# Mutational analysis of a nanobody designed against a Catenovulum response regulator

The target was a response regulator from an unclassified Catenovulum, possibly a single domain of it: MNVLIVDDNTSVLNALEKKLISNKHQVTCAENGLAALSLVQDTQFDFIITDYKMPFMDGIKLIENLLADINIQPHQILLLSTDTSQALEFKVNQLNVQCLAKPVSAEKVVESMVHSYTFQAA

The starting binder was a nanobody of 118 residues: QVKLEESGGGLVQAGGSLRLSCAASGSLSSIYSMGWFRQAPGKEREFVADIRWDDDSTYYADSVKGRFTIYRDNYKNTVYLQMNSLKPEDTAVYYCNAEDRDSLEDYWGQGTQVTVSS

In silico complex, binder last:
């Protein structure tokens, strides 16, 4: 798959990129939501993995823009968050996007991505 | 600690308007977002709207989009919910909520009653 990873933490970006490449995916990284929106204008990605709390544009606002502005479906998006707030839970449910709680291994992220991508919304 | 104090609830006719206010005090530097939940009798508490503290971006529940507007006063640490075109199904206790940037626990107000009569 052609995968976009969005996270302001470069250590997280590097770990996920390495794991995805070892699983034979093509990977592009962005350090914030605005950079990610620029990248999706020029490239079609099969899957987008994003962090929640980021400067400039957080993961929820990024997902709203993606679903409104480009041809991507909720099952092609995975949100990562240390936050378990009721507000976040409601937002991910309303957007119909899968969320993984941090801390989480790169292996688990790749597994969840493949599961979400292969399971199409009925 | 963050303390939240709601005001502005009351009784209003359907089609009318109300503005809710929530004043925040205490350790405000850690606030990520502030907003509103509501709970009608016999129903689960549901998200209404919030506003992010650093860039004023907003998020709304689909049931209130186009009718409710959330905004804040940067100088008063106060968040407002302008509720227009009110319907009887908007009747609920409205709770102010603050999400901490670093903590996994939210802060809650005591709630303010909104009653919309037909």
């Amino acid at each position: 798959m052609n995968v976009l990873i969005v996270d302001d933490n470069t250590s997280v970006l590097n770990a996920l990129e390495k794991k995805l490449i070892s699983n034979k995916h093509q990977v592009t990284c962005a350090e914030n939501g605005l950079a990610a929106l620029s990248l999706v204008q020029d490239t079609q990605f099969d899957f987008i993995i994003t962090d929640y709390k980021m400067p400039f544009m957080d993961g929820i606002k990024l997902i709203e823009n993606l679903l409104a502005d480009i041809n991507i479906q909720p099952h092609q998006i995975l949100l990562l968050s240390t936050d378990t707030s009721q507000a976040l839970e409601f937002k991910v449910n309303q957007l119909n996007v899968q969320c993984l709680a941090k801390p989480v291994s790169a292996e688990k992220v790749v597994e969840s991505m493949v599961h979400s991508y292969t399971f199409q919304a009925a | 600690q963050v303390k939240l104090e709601e005001s502005g609830g009351g009784l209003v006719q359907a089609g009318g308007s109300l503005r809710l206010s929530c004043a925040a005090s205490g350790s405000l530097s850690s606030i990520y977002s502030m907003g509103w939940f509501r709970q009608a009798p016999g129903k689960e508490r549901e998200f209404v709207a919030d506003i992010r503290w650093d860039d004023d971006s907003t998020y709304y529940a689909d049931s209130v989009k186009g009718r409710f507007t959330i905004y804040r006063d940067n100088y008063k640490n106060t968040v407002y919910l302008q509720m227009n075109s009110l319907k009887p199904e908007d009747t609920a206790v409205y709770y102010c909520n603050a999400e901490d940037r670093d903590s996994l626990e939210d802060y809650w107000g005591q709630g303010t009653q909104v009653t919309v009569s037909s």

The site comprised target loops bearing Lys53, Asp58 and Ser85, and helical surfaces spanning Ile60 to Glu64 and Gln86 to Leu95. The binder's CDR1 and CDR3 met the loops, its CDR2 reached both loops and helices, and its framework residues Phe37, Phe47 and Ala61 lay against the second helical stretch.

All structures and binding changes were computed predictions, not measurements. Numbering is sequential along each chain and follows no antibody scheme. Each trial mutated the best binder so far, termed the template.

## Trial 1: p.Ser57Thr and p.Glu99Thr

The binder with p.Ser57Thr and p.Glu99Thr was predicted to underperform the template by a wide margin. Ser57 in CDR2 had no stable contact, whereas Glu99 in CDR3 formed a salt bridge with target Lys53 and a hydrogen bond with target Ser85, despite lying near the target's like-charged Asp83. The variant could not be placed reliably, and neither mutation could be blamed separately.

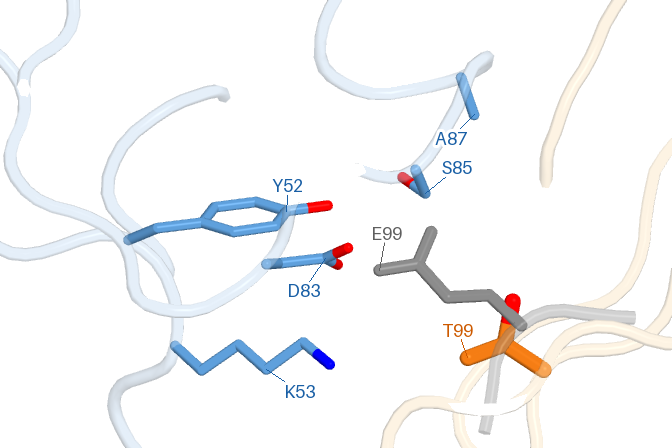
p.Glu99Thr laid onto the earlier pose, with the old side chain gray, the new one orange, and target residues including Lys53, Asp83 and Ser85 blue. Only one of the repeated predictions is pictured each time, with dashes for its possible hydrogen bonds; a bond that most other predictions lack is treated as absent in the text.

## Trial 2: p.Asp106Ser

Given p.Asp106Ser, the variant was expected to fall far short of the template in binding. Asp106 in CDR3 only grazed target Ser85 and Gln86, yet the mutant had no dependable pose. Such marginal contacts did not explain the loss.

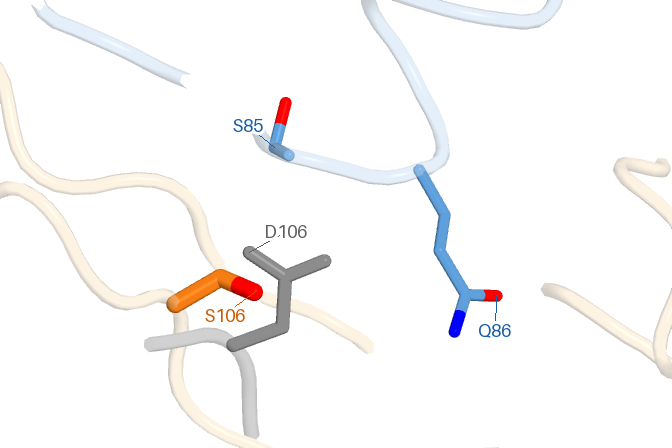
p.Asp106Ser beside target Ser85 and Gln86.

## Trial 3: p.Ser33Gly and p.Trp53Thr

Together, p.Ser33Gly and p.Trp53Thr left the nanobody a much weaker predicted binder. Neither Ser33 in CDR1 nor Trp53 in CDR2 had consistently touched the target, but the binding mode became uncertain. Added flexibility or lost aromatic bulk may have unsettled the loops carrying the binder's Tyr32 and Arg52.

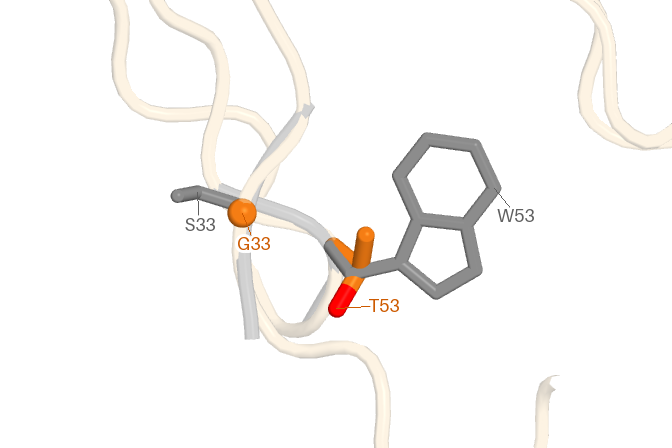
p.Ser33Gly and p.Trp53Thr laid onto the earlier pose, with no target residue close enough to draw.

## Trial 4: p.Met34Val

The p.Met34Val mutant looked like an improvement in the predictions and became the template. Neither side chain at this CDR1 position engaged the target, and binder Trp108 lost its packing against target Gln86. The contacts did not account for the gain, although this position usually faces the nanobody core, where valine might adjust how the loop sits.

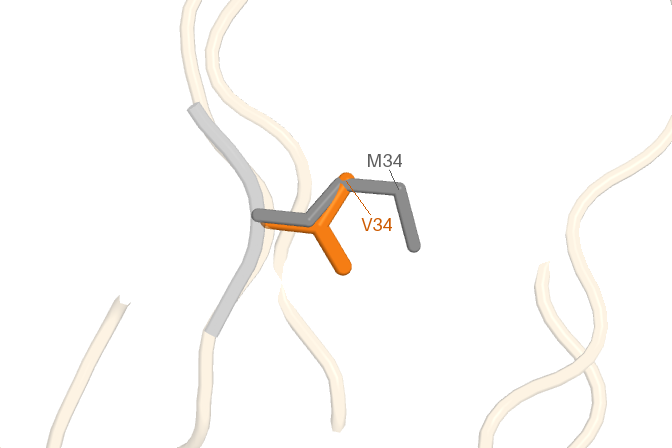
p.Met34Val, with no target residue close enough to draw.

## Trial 5: p.Tyr32Ser

In the binder, p.Tyr32Ser was expected to lower affinity sharply. Tyr32 in CDR1 had rested against target Tyr52 and Lys53 while hydrogen bonding to target Asp58, and serine gave no reliable pose. It retained a hydroxyl but probably lacked the ring's reach and packing surface.

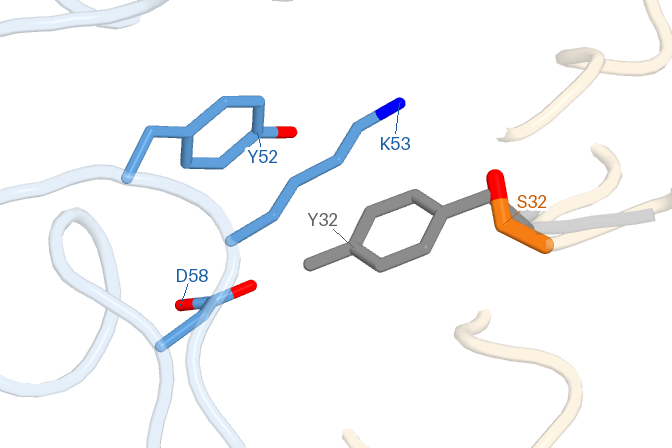
p.Tyr32Ser laid onto the earlier pose, with target Tyr52, Lys53 and Asp58.

## Trial 6: p.Tyr59Leu

For the p.Tyr59Leu variant, predicted affinity fell steeply relative to the template. Tyr59 in CDR2 had spanned both target helices, contacting Ile60, Glu64 and Lys91 and hydrogen bonding to Gln94. No convincing complex emerged with leucine, presumably because it is shorter and has neither a flat ring nor a polar tip.

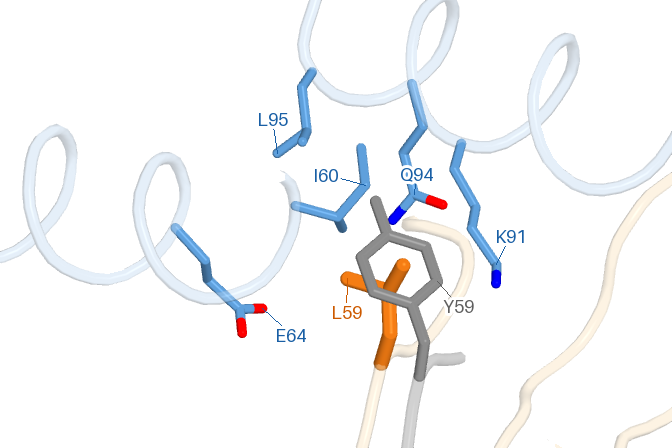
p.Tyr59Leu among target Ile60, Glu64, Lys91, Gln94 and Leu95.

## Trial 7: p.Arg52Met and p.Thr58Trp

The binder with p.Arg52Met and p.Thr58Trp, both in CDR2, was predicted to underperform the template. Arg52 had formed a salt bridge with target Asp58 and a hydrogen bond to the backbone of target Met54; neutral methionine merely brushed target Asp58 and Lys91. At binder position 58, a faint contact with target Lys61 became a backbone hydrogen bond. Binder Tyr59 also switched its hydrogen bond from the target's Gln94 to its Asp58. The lost charge pair was a plausible cause, but was not tested alone.

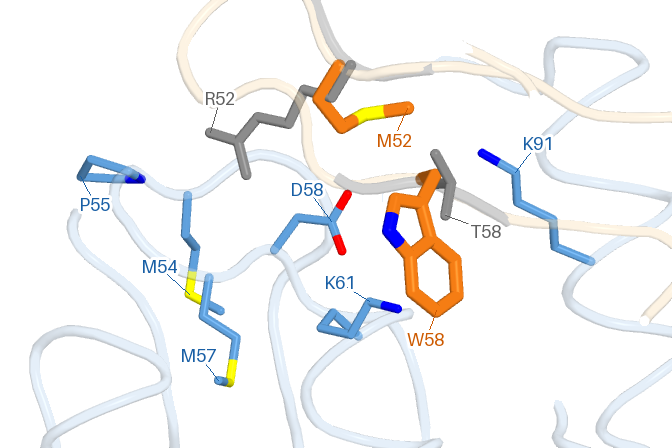
p.Arg52Met and p.Thr58Trp near target Met54, Asp58, Lys61 and Lys91.

## Trial 8: p.Asp50Thr

Given p.Asp50Thr, the variant was expected to bind far less well than the template. Asp50 in CDR2 had formed a salt bridge with target Lys91, which uncharged threonine cannot replace. The variant found no well-defined pose, suggesting that this pair helped anchor the binder.

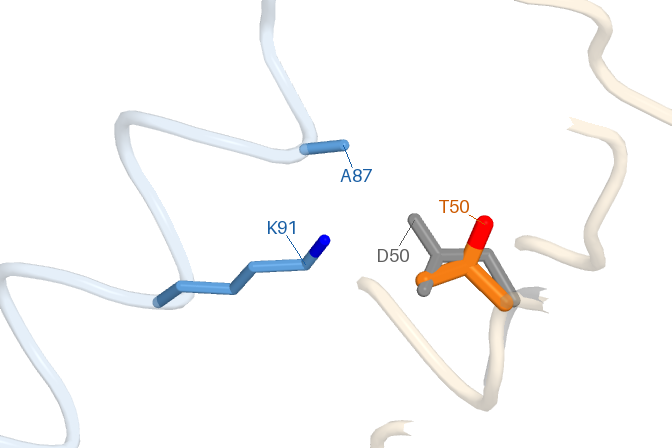
p.Asp50Thr laid onto the earlier pose, with target Ala87 and Lys91.

## Trial 9: p.Tyr32Leu and p.Asp55Tyr

Combining p.Tyr32Leu and p.Asp55Tyr left a weaker predicted binder. Leu32 packed against target Tyr52, Lys53 and Asp58 but lacked the former hydrogen bond. In CDR2, Asp55 had skimmed target Phe56, whereas Tyr55 lay against target Lys61. The pose shifted, and binder Arg52 lost its bond to target Met54 and approached the positive target Lys91. That repulsion may have contributed, though either mutation could have driven the shift.

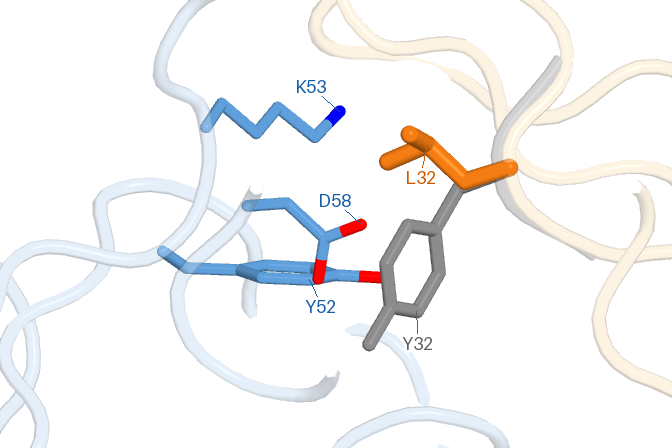
p.Tyr32Leu with target Tyr52, Lys53 and Asp58, the old binder laid onto the new pose.

## Trial 10: p.Asp50Tyr

The p.Asp50Tyr mutant looked, as modelled, like a large step backward. It removed the charge that paired with target Lys91 and could not be positioned with confidence. Since small and large neutral replacements both fared badly, the charge itself probably mattered.

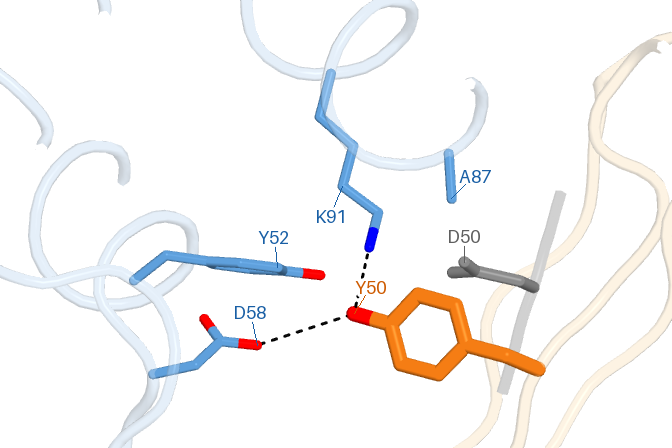
p.Asp50Tyr near target Tyr52, Asp58, Ala87 and Lys91.

## Trial 11: p.Asp55Tyr and p.Ser103Gly

Introducing p.Asp55Tyr and p.Ser103Gly was expected to raise affinity, and both were carried forward. Tyr55 now packed against target Phe56, an aromatic neighbour chemically better suited to a ring than to aspartate. Gly103 in CDR3 lightly touched target Lys53, Asp83 and Thr84, where serine had made no lasting contact, and binder Tyr59 gained packing with target Leu95. Aromatic contact and loop freedom may both have helped, but their effects were not separated.

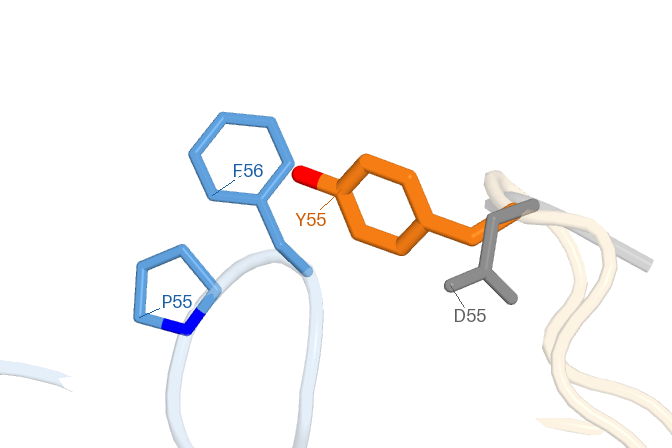
p.Asp55Tyr beside target Pro55 and Phe56.

## Trial 12: p.Tyr59Val and p.Gly103Ala

For the variant with p.Tyr59Val and p.Gly103Ala, computed affinity fell far below the template's. No trustworthy pose remained. Tyr59 had packed across both target helices and bonded to target Gln94, while Gly103 made only glancing contacts. The earlier leucine result pointed to the missing tyrosine, without excluding a cost from alanine.

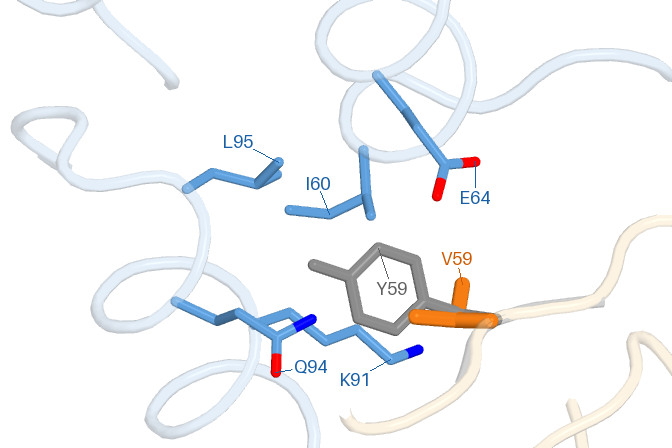
p.Tyr59Val laid onto the earlier pose, with target Ile60, Glu64, Lys91, Gln94 and Leu95.

## Trial 13: p.Tyr32Lys and p.Thr58Trp

The binder with p.Tyr32Lys and p.Thr58Trp was predicted to underperform the template severely. Its placement was unresolved. Lysine removed the tyrosine that bonded to target Asp58 and might have been repelled by target Lys53, against which the ring had rested. Binder Thr58 already made a backbone hydrogen bond to target Lys61 in this template, so tryptophan perhaps offered little. Either mutation may have been costly.

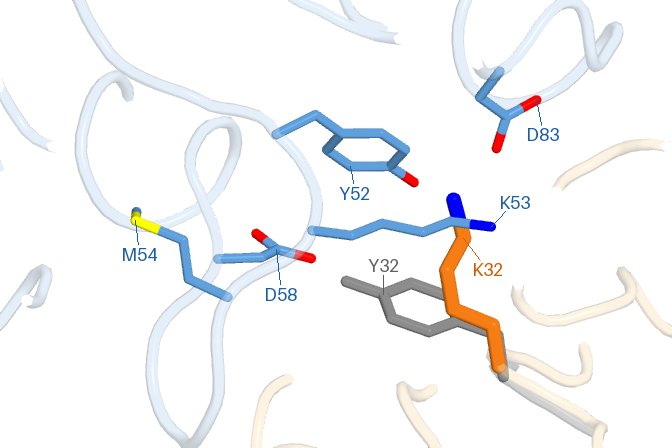
p.Tyr32Lys laid onto the earlier pose, near target Tyr52, Lys53 and Asp58.

## Trial 14: p.Asp50Tyr

Given p.Asp50Tyr, now on the newer template, the variant was expected to fall far short in binding. Tyr50 hydrogen bonded to target Asp58 and lay against target Lys91 in place of the salt bridge. The binder shifted, its Phe37 leaving target Gln86 and its Phe47 leaving target Ala87 and Phe90. The new contacts apparently could not offset these losses.

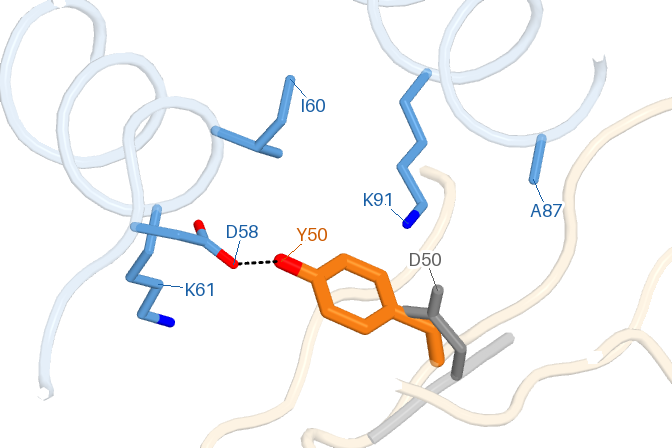
p.Asp50Tyr among target Asp58, Ile60, Lys61, Ala87 and Lys91.

## Trial 15: p.Asp50Tyr and p.Asp106Asn

Pairing p.Asp50Tyr with p.Asp106Asn left a far weaker predicted binder, with no settled pose. Asp106 had only skirted target Ser85 and Gln86. Losing the salt bridge to target Lys91 was probably sufficient, since p.Asp50Tyr alone had also caused a large decline.

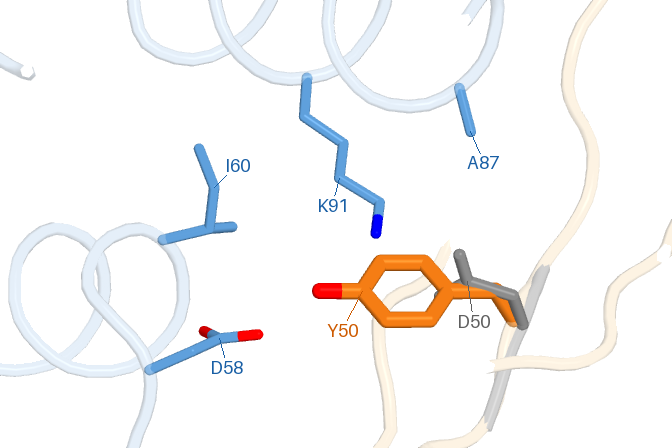
p.Asp50Tyr laid onto the earlier pose, with target Asp58, Ile60, Ala87 and Lys91.

## Trial 16: p.Asp100Thr and p.Asp106Ser

The mutant with p.Asp100Thr and p.Asp106Ser looked like an improvement in predicted binding, and both mutations were kept. Thr100 in CDR3 preserved the backbone hydrogen bond to target Lys53, while Ser106 lost the faint contacts with target Ser85 and Gln86. Binder Glu99 lost its salt bridge to target Lys53 and its hydrogen bond to target Ser85, so the contacts left the gain unexplained. Because p.Asp106Ser alone had fared very badly in the starting binder, its effect seemed to depend on Thr100 or the intervening mutations.

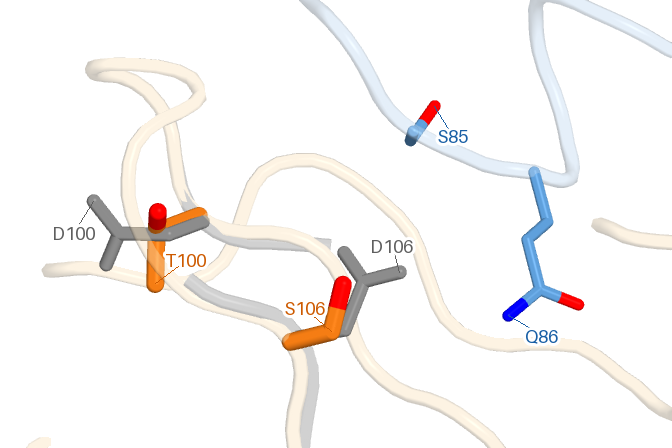
p.Asp100Thr and p.Asp106Ser with target Ser85 and Gln86.

## The final design and the target's preferences

The best design carried p.Met34Val, p.Asp55Tyr, p.Asp100Thr, p.Ser103Gly and p.Asp106Ser. It was predicted to bind far better than the starting nanobody, with a confidently modelled interface.

Its sequence was: QVKLEESGGGLVQAGGSLRLSCAASGSLSSIYSVGWFRQAPGKEREFVADIRWDYDSTYYADSVKGRFTIYRDNYKNTVYLQMNSLKPEDTAVYYCNAETRDGLESYWGQGTQVTVSS

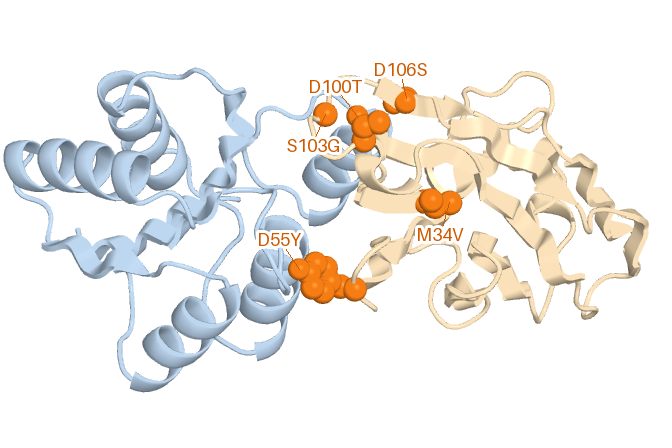
The final complex, with the target pale blue, the binder pale orange and side chains differing from the start as orange spheres.

The predictions favored complementary charges in CDR2: an acid at binder position 50 for target Lys91 and, less certainly, arginine at 52 for target Asp58. They favored tyrosine at binder positions 32 and 59, combining ring packing with hydrogen bonds to target Asp58 and Gln94 respectively. Framework Phe37 and Phe47 covered the target helix around Ala87, although neither was mutated.

Valine was preferred to methionine at binder position 34, while Tyr55 against target Phe56 was supported only together with Gly103, and Thr100 only together with Ser106. CDR3 ultimately held target Lys53 through backbone hydrogen bonds, without the Glu99 salt bridge. The predictions argued against neutralizing Asp50, replacing Tyr32 or Tyr59 with non-aromatic residues, and assuming that binder residues with no steady contact, such as the Ser33 and Trp53 pair, can be changed freely.